# Mutations at the interface of a minibinder with LiaR

The target was LiaR, a two-component response regulator from Bacillaceae.

Target sequence, possibly a single domain: MTKIRIAVIDDHELVRKGIISFLETEPDIEIVGEGSSGRDAINLAAKHKPDVILMDLLMENGTVIEATKEIMETGSACRIVILTSYFDEKEVFPALEAGAFSYLLKTSPAFDVASAIRKAAKGEAVIEPRVTDVMVKRLRNRSETP

Starting binder sequence: QSADELIDELRPRMERAIVKHGIRRRDGDDVIRALREAAPELSLEEIRFAFDMMLQALINRAAQ

Folding the sequences together gives this model.
């Protein structure tokens, strides 16, 4: 049985260790690295070539989005799942445009986070419904703007 | 105090919180309070998220 190889990136040690503690108990998931910054994510992507990177967005704005861009520009096959404590329309589109594959909130139950990782490994995105609403609203506004 | 040390310190209280549903809610609230004191920079939402993750880990390990 081939395990899904993941890296976990969050700048808050308690949150990061909590996530790892849970995901280590999932039999089909292997944690190959952890870090606390966008730079760590870039290094882990190159070194371990994980299937999925679970990454917090609410840190230094731009460094996480730039890290996503850089990882995707290398032609990496990894899929980046954003998991964040704050919903902000201004952050959603830059993250998705940079190449984020899925977008979740830290209101998600533990099993939903594991489910999103499994789906990302299979090429199925998971997008928080509030994010979907913003995407639809933005598309409508563009069609209404001359 | 490191997150690993905090998790280890809180583990017995978390394990008591899983044993019987309604009678263990007080133990869960105590763990949440301890986490908030140890990590005041985190929002309550992030604290609850970390707690849920650690609790599910304990439940899963107990089932193995």
């Amino acid at each position: 049985m081939t395990k899904i190889r993941i890296a976990v990136i969050d700048d808050h040690e308690l949150v990061r260790k909590g996530i790892i503690s849970f995901l280590e108990t999932e039999p089909d998931i292997e944690i190959v690295g952890e870090g606390s910054s966008g730079r760590d994510a870039i290094n882990l992507a190159a070194k371990h070539k994980p299937d999925v990177i679970l990454m917090d967005l609410l840190m230094e704005n731009g460094t996480v989005i730039e890290a996503t861009k850089e990882i995707m520009e290398t032609g990496s096959a990894c899929r980046i799942v954003i998991l964040t404590s704050y919903f902000d329309e201004k952050e959603v589109f830059p993250a998705l445009e940079a190449g984020a594959f899925s977008y979740l909130l830290k209101t998600s139950p533990a099993f939903d986070v594991a489910s999103a990782i499994r789906k990302a490994a299979k090429g199925e995105a998971v997008i928080e419904p509030r994010v979907t609403d913003v995407m639809v609203k933005r598309l409508r506004n563009r069609s209404e703007t001359p | 105090q490191s997150a690993d040390e905090l998790i280890d310190e809180l583990r017995p209280r978390m394990e008591r919180a899983i044993v019987k549903h309604g009678i263990r809610r007080r133990d869960g609230d105590d763990v949440i309070r301890a986490l908030r004191e140890a990590a005041p920079e985190l929002s309550l939402e992030e604290i609850r998220f970390a707690f849920d993750m650690m609790l599910q880990a304990l439940i899963n390990r107990a089932a193995q």

All structures and binding outcomes described here are computed predictions, with no experimental measurement behind them.

## Binder helix 2 and the adjoining loop

Trial 1 introduced L35->F, E41->D and L42->A into the starting binder, and predicted binding was essentially unchanged. F35 lay against target L14 as the leucine had, and D41 still only grazed target H12. The shorter A42 kept target H12 but lost L14 and V15, a loss perhaps offset by binder A50 meeting V15. The starting design remained the template, meaning the best design so far, on which each trial was built.

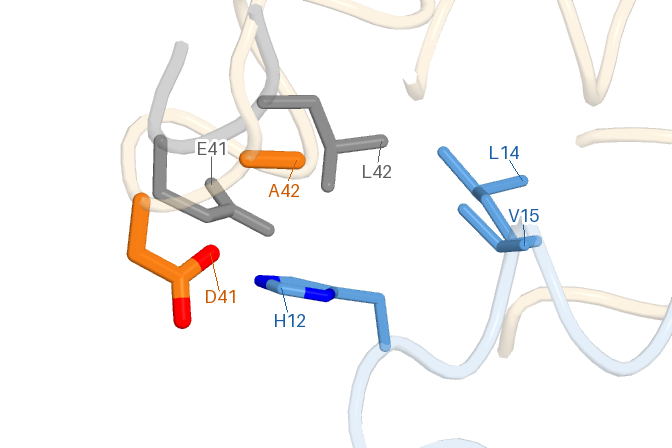
Binder L42->A and E41->D beside target H12, L14 and V15, with old side chains in gray, new ones in orange and target residues in blue. Here and below, any dashes link polar atoms that lie close in one sampled model; the text goes by what most predictions agree on, which may be fewer bonds.

## The target-facing side of binder helix 3

Trial 2 combined L42->Q, F49->Q and R61->L, and predicted affinity decreased sharply. In the template, F49 occupied a largely hydrophobic pocket formed by target V15, I19, L83, K106 and V113, while L42 covered target H12, L14 and V15, and R61 formed a salt bridge with target E24. The variant could not be placed reliably. Making nonpolar contacts polar and removing the charge could each have contributed.

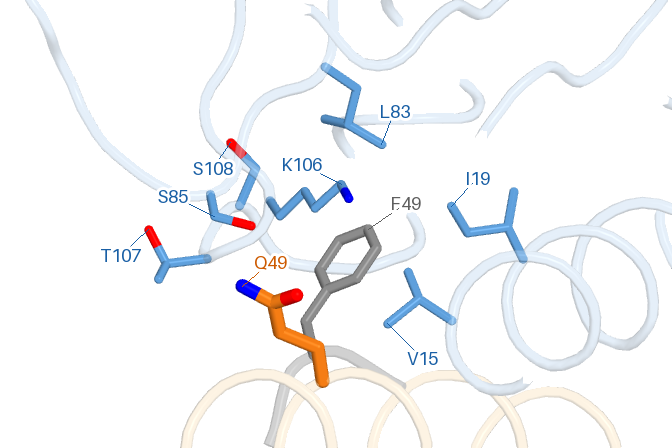
Binder F49->Q with target V15, I19, L83, K106 and neighbouring residues.

In trial 3, A50->V, M53->Y and A57->D were predicted to weaken binding greatly. A50 had rested on target L14, M53 among target G18, I19, F22, A110 and V113, and A57 against target S21 and F22. No dependable complex emerged. All three replacements were larger, so crowding of this closely fitted face was plausible, as was a penalty for burying the aspartate.

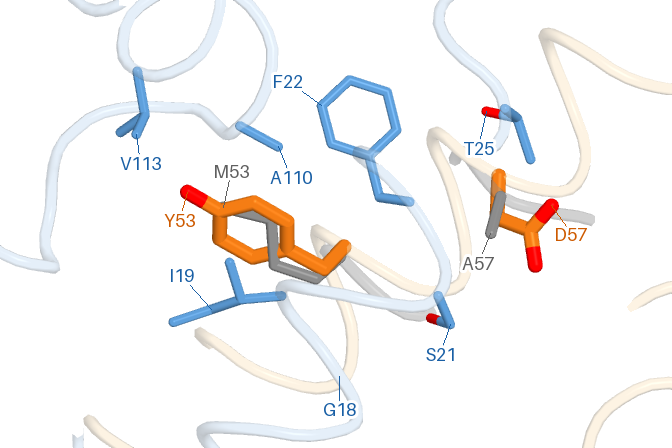
Binder M53->Y and A57->D with target G18, I19, S21, F22, T25, A110 and V113.

Trial 4 paired S2->T with M53->Y, and the modelled interaction became much weaker. Position 2 lost only a marginal contact with target E13, making Y53 the likelier cause. The tyrosine reached the same target residues as methionine, but binder E46, F49 and R61 lost contact with target S85, V113 and E24, respectively. This suggested that a rigid ring unsettled the helix where a flexible chain had fitted.

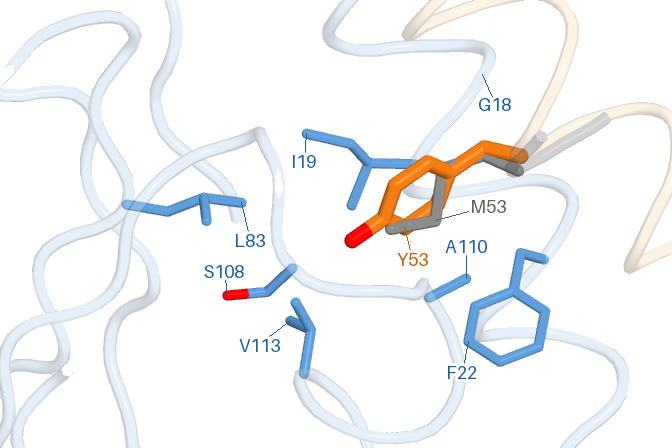
Binder M53->Y among target G18, I19, F22, L83, S108, A110 and V113.

With E41->M and M53->E in trial 5, predicted binding was far weaker. E41 had only brushed target H12, whereas M53 had lain in the nonpolar patch around target I19 and F22. The variant's placement was uncertain, but the cost of stripping water from a carboxylate in that patch offered a reasonable explanation.

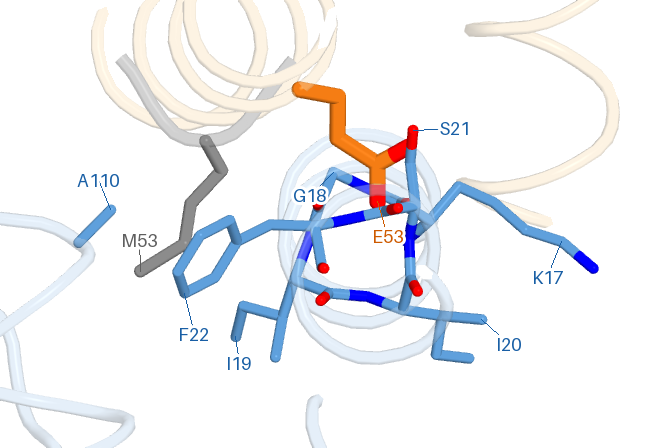
Binder M53->E, laid onto the template's pose, near target G18, I19, F22 and A110.

Trial 6 made R61->N and Q64->M near the binder's C terminus, and predicted affinity decreased. R61 had hydrogen-bonded to the backbone of target S21, paired with E24 and leaned on T25. The shorter, neutral asparagine kept only a faint contact with T25. Position 64 had little contact to lose, so the missing arginine probably mattered more.

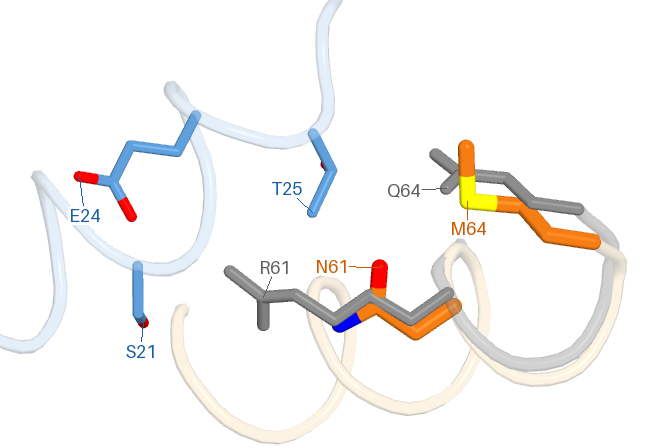
Binder R61->N and Q64->M beside target S21, E24 and T25.

The mutations of trial 7, E45->Q, F49->H and Q56->H, made the modelled interaction far weaker. E45 had contacted target T107, and Q56 target F22, A110 and F111. No reliable arrangement was found for the variant. Histidine preserved a ring at position 49 but may have been too polar for the pocket, although the other mutations could not be excluded as causes.

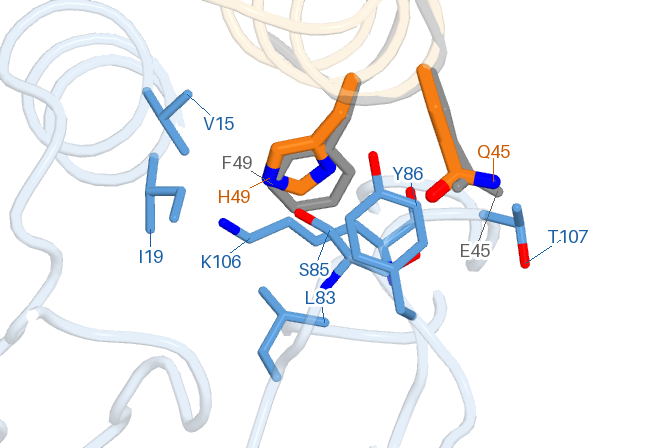
Binder F49->H and E45->Q with target V15, I19, L83, S85, Y86, K106 and T107.

## Around target L14, V15 and K106

Trial 8 tested E41->Y, E46->L and D52->E, which left predicted affinity about level. L46 gave up the salt bridge to target K106 but lay against V15, S85 and K106, so nonpolar contact may have compensated for the charge pair. Y41 and E52 made no lasting contact, and the hydrogen bond from binder D52 to the backbone of target A110 disappeared. The mutations were not carried forward.

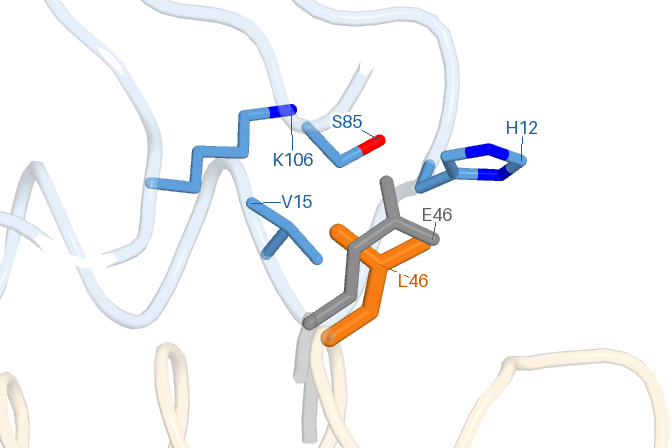
Binder E46->L with target H12, V15, S85 and K106.

Trial 9 brought together A3->V, L42->W and F49->L, and predicted binding was much weaker. A3 had touched target E13 and L14, next to the surface covered by binder L42. The variant had no trustworthy binding geometry. Leucine may have underfilled the pocket used by F49, or tryptophan may have crowded target H12, L14 and V15.

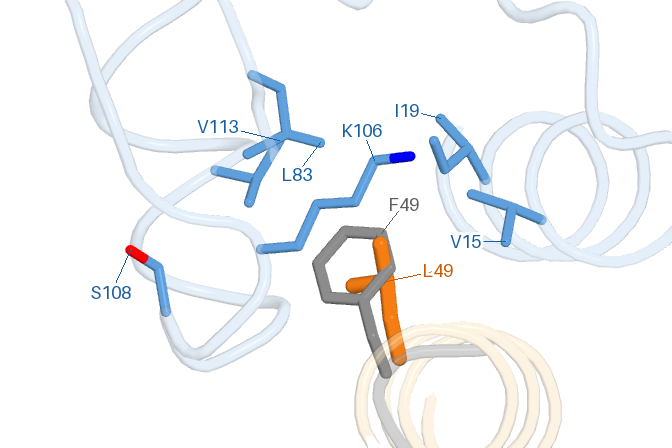
Binder F49->L among target V15, I19, L83, K106, S108 and V113.

After L35->F and D52->E in trial 10, the modelled interaction was about as strong as before. F35 preserved the contact with target L14, E52 lost the hydrogen bond to target A110, and binder M54 came against target G18. As in trial 8, that hydrogen bond appeared dispensable. The template stayed the same.

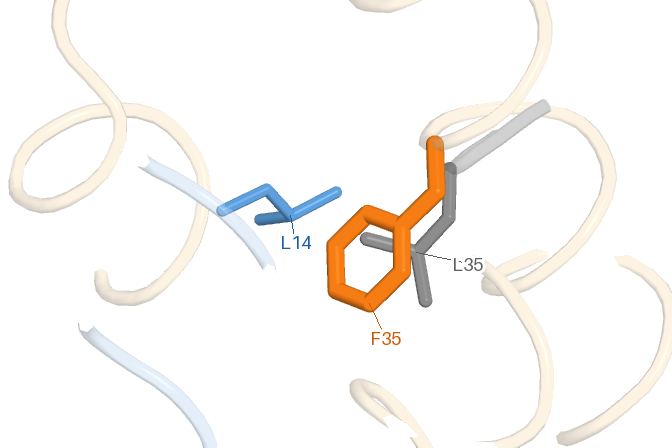
Binder L35->F beside target L14.

Trial 11, comprising A3->V, D4->R and F49->W, was predicted to weaken binding. V3 retained target L14 but not E13, and R4 made no stable contact. W49 stayed in the pocket and hydrogen-bonded to the backbone of target K106 and S108, yet neither it nor binder M53 reached target V113 any longer. The larger ring seemed to be accommodated at some cost to the nonpolar fit.

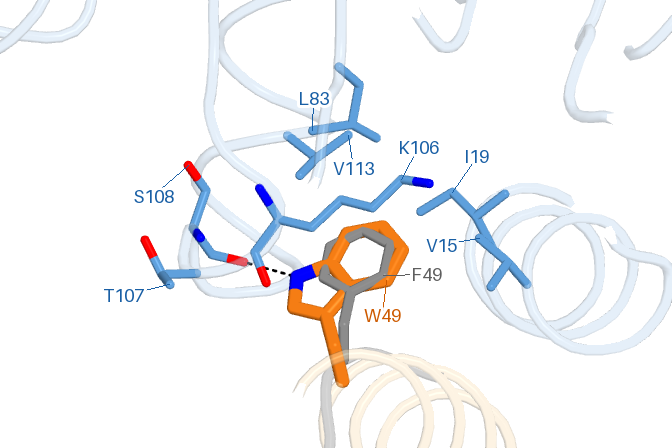
Binder F49->W with target V15, I19, L83, K106, T107, S108 and V113.

## Along the target helix from L14 to T25

In trial 12, M53->N and R61->L decreased predicted affinity. N53 still met target G18, I19 and F22 but fell short of A110 and V113. L61 stayed against target T25 without the polar bonds to S21 and E24. The decrease was smaller than in trials with tyrosine or glutamate at position 53, perhaps because a small neutral residue brought neither bulk nor buried charge.

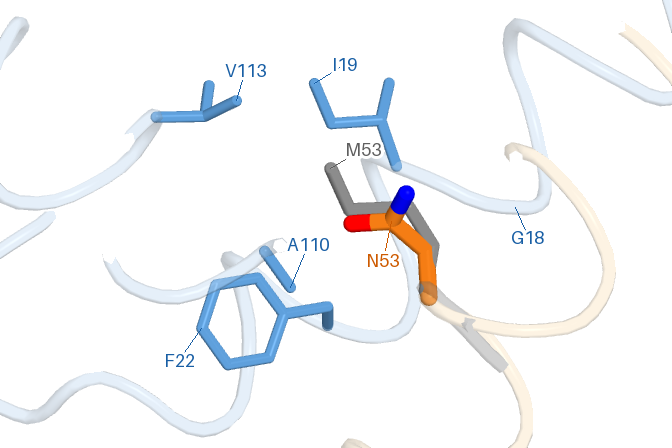
Binder M53->N with target G18, I19, F22, A110 and V113.

Trial 13 combined E46->D, D52->W and M54->F, and predicted binding was stronger. M54 had only skimmed target L14 and G18, whereas F54 spread across L14, K17, G18 and S21. Glycine leaves room on a helix surface, and a flat ring plausibly suited the space over G18. D46 kept the salt bridge to target K106 and exchanged S85 for V15, while W52 made no persistent contact. The contacts pointed to F54, but its effect was not isolated. All three mutations entered the template.

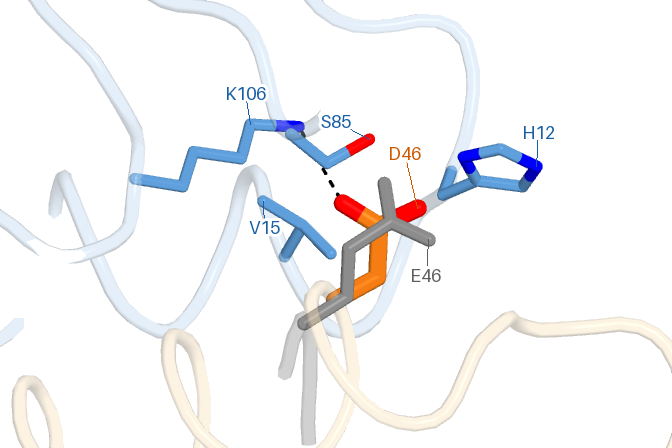
Binder E46->D with target H12, V15, S85 and K106.

Trial 14 applied D30->R and the reversion W52->D, and predicted affinity increased greatly. R30 had no regular contact with the target and D52 only grazed target A110, so direct contacts did not explain the gain. Elsewhere, binder helix 2 engaged: A34 and A38 met target L14, and E41 made a backbone hydrogen bond to target H12. Binder A3, in helix 1, left target E13, L14 and K17. The binder may have settled differently, though neither mutation could be credited alone. This variant became the template.

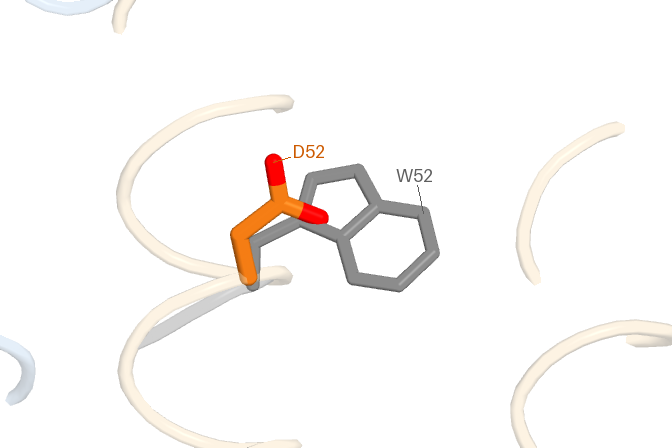
Binder W52->D, with no target residue close enough to be drawn.

With E45->S and F54->L in trial 15, the modelled interaction got much weaker. Position 45 remained marginal near target S85, but L54 kept only target G18, losing L14, K17 and S21. The contacts of binder A34, A38 and E41 also vanished, and A3 returned to target E13 and L14. Hydrophobicity alone therefore seemed insufficient at position 54 without the breadth of a ring.

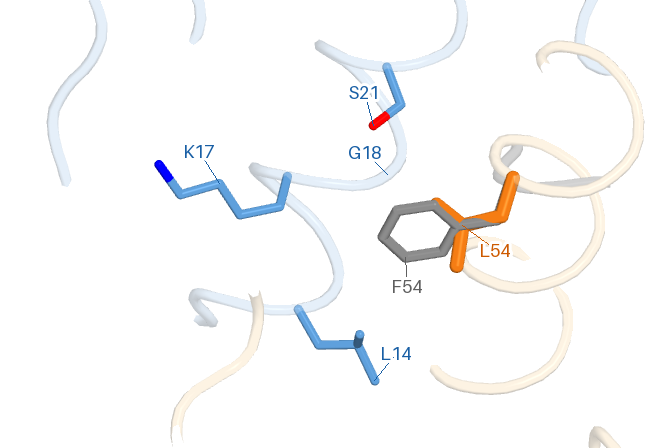
Binder F54->L with target L14, K17, G18 and S21.

Trial 16 introduced R13->E, E45->I and F54->H into the binder, and predicted affinity decreased steeply. Binder position 13 stayed out of the interface, and I45 gained contact with target S85 and K106. H54 lay against target K17 and G18 and hydrogen-bonded to the backbone of L14 and G18, but lost S21. Binder A34, A38 and E41 again disengaged. Taken with trial 15, this suggested that position 54 needed to be both broad and nonpolar.

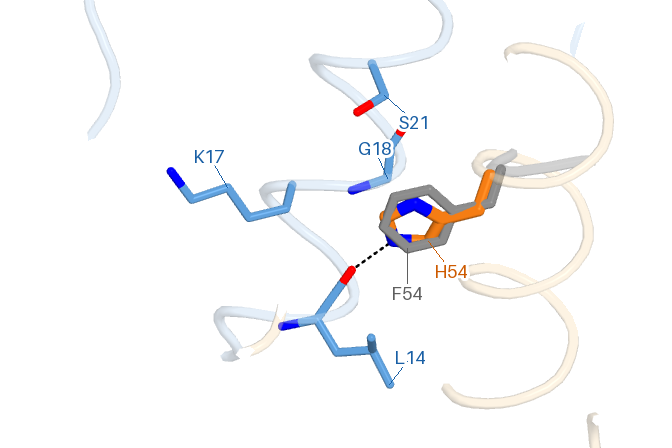
Binder F54->H with target L14, K17, G18 and S21.

## The length of binder helix 3

F49->D and R61->S, in trial 17, were predicted to weaken binding severely. The template's F49 had filled the pocket at target V15, I19 and L83, and its R61 had bonded to target S21 and E24. The variant could not be positioned with confidence. Aspartate presumably offered a charge where nonpolar bulk was needed, and serine could not replace the salt bridge.

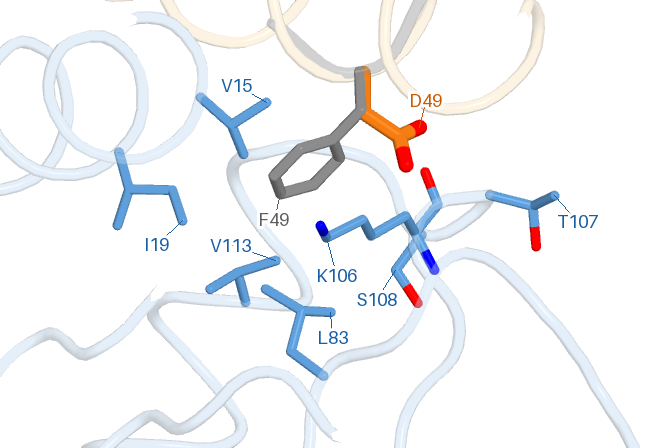
Binder F49->D, laid onto the template's pose, near target V15, I19, L83, K106 and V113.

Trial 18 tested A50->Y, A57->P and R61->K, and predicted binding was far weaker. A50 had sat close to target L14 and V15, and A57 against target S21 and F22. No well-defined complex resulted. Tyrosine may have crowded the interface, and proline may have distorted the helix. Lysine kept the positive charge but might not have reproduced the arginine's hydrogen bonds to target S21.

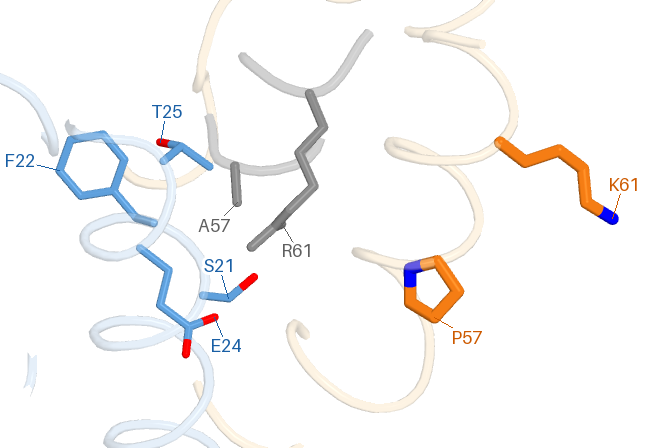
Binder R61->K and A57->P, laid onto the template's pose, with target S21, F22, E24 and T25.

## The interface as a whole

The best design came from trial 14 and differed from the start by D30->R, E46->D and M54->F. Its predicted binding was much stronger than that of the starting binder, and its interface was modelled with confidence.

Final binder sequence: QSADELIDELRPRMERAIVKHGIRRRDGDRVIRALREAAPELSLEDIRFAFDMFLQALINRAAQ

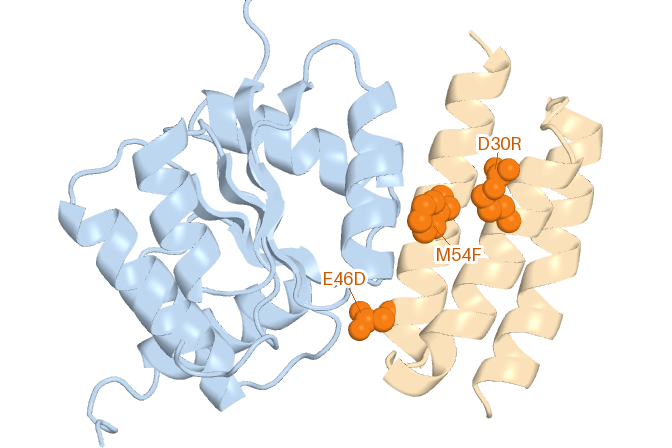
The final complex, with the target in pale blue, the binder in pale orange and side chains that differ from the start as orange spheres.

The predictions favored a binder helix with a nonpolar centre: phenylalanine at position 49 for the pocket around target V15, I19 and L83, flexible methionine at 53 beside target I19 and F22, and phenylalanine at 54 over target G18. Polar residues flanked this centre, with binder D46 paired to target K106, N60 hydrogen-bonded to target T25 and E26, and R61 engaging target S21 and E24. The best design also brought A34, L35 and A38 of helix 2 against target L14, and carried R30 and D52, whose joint benefit the direct contacts did not explain.

Binder positions 35, 41 and 46 tolerated some variation. The predictions disfavored variants with polar, smaller or larger residues at 49, bulky or polar residues at 53, leucine or histidine at 54, larger residues in place of both A50 and A57, or no arginine at 61. Because every trial changed several residues, these preferences remained inferences from the overall pattern.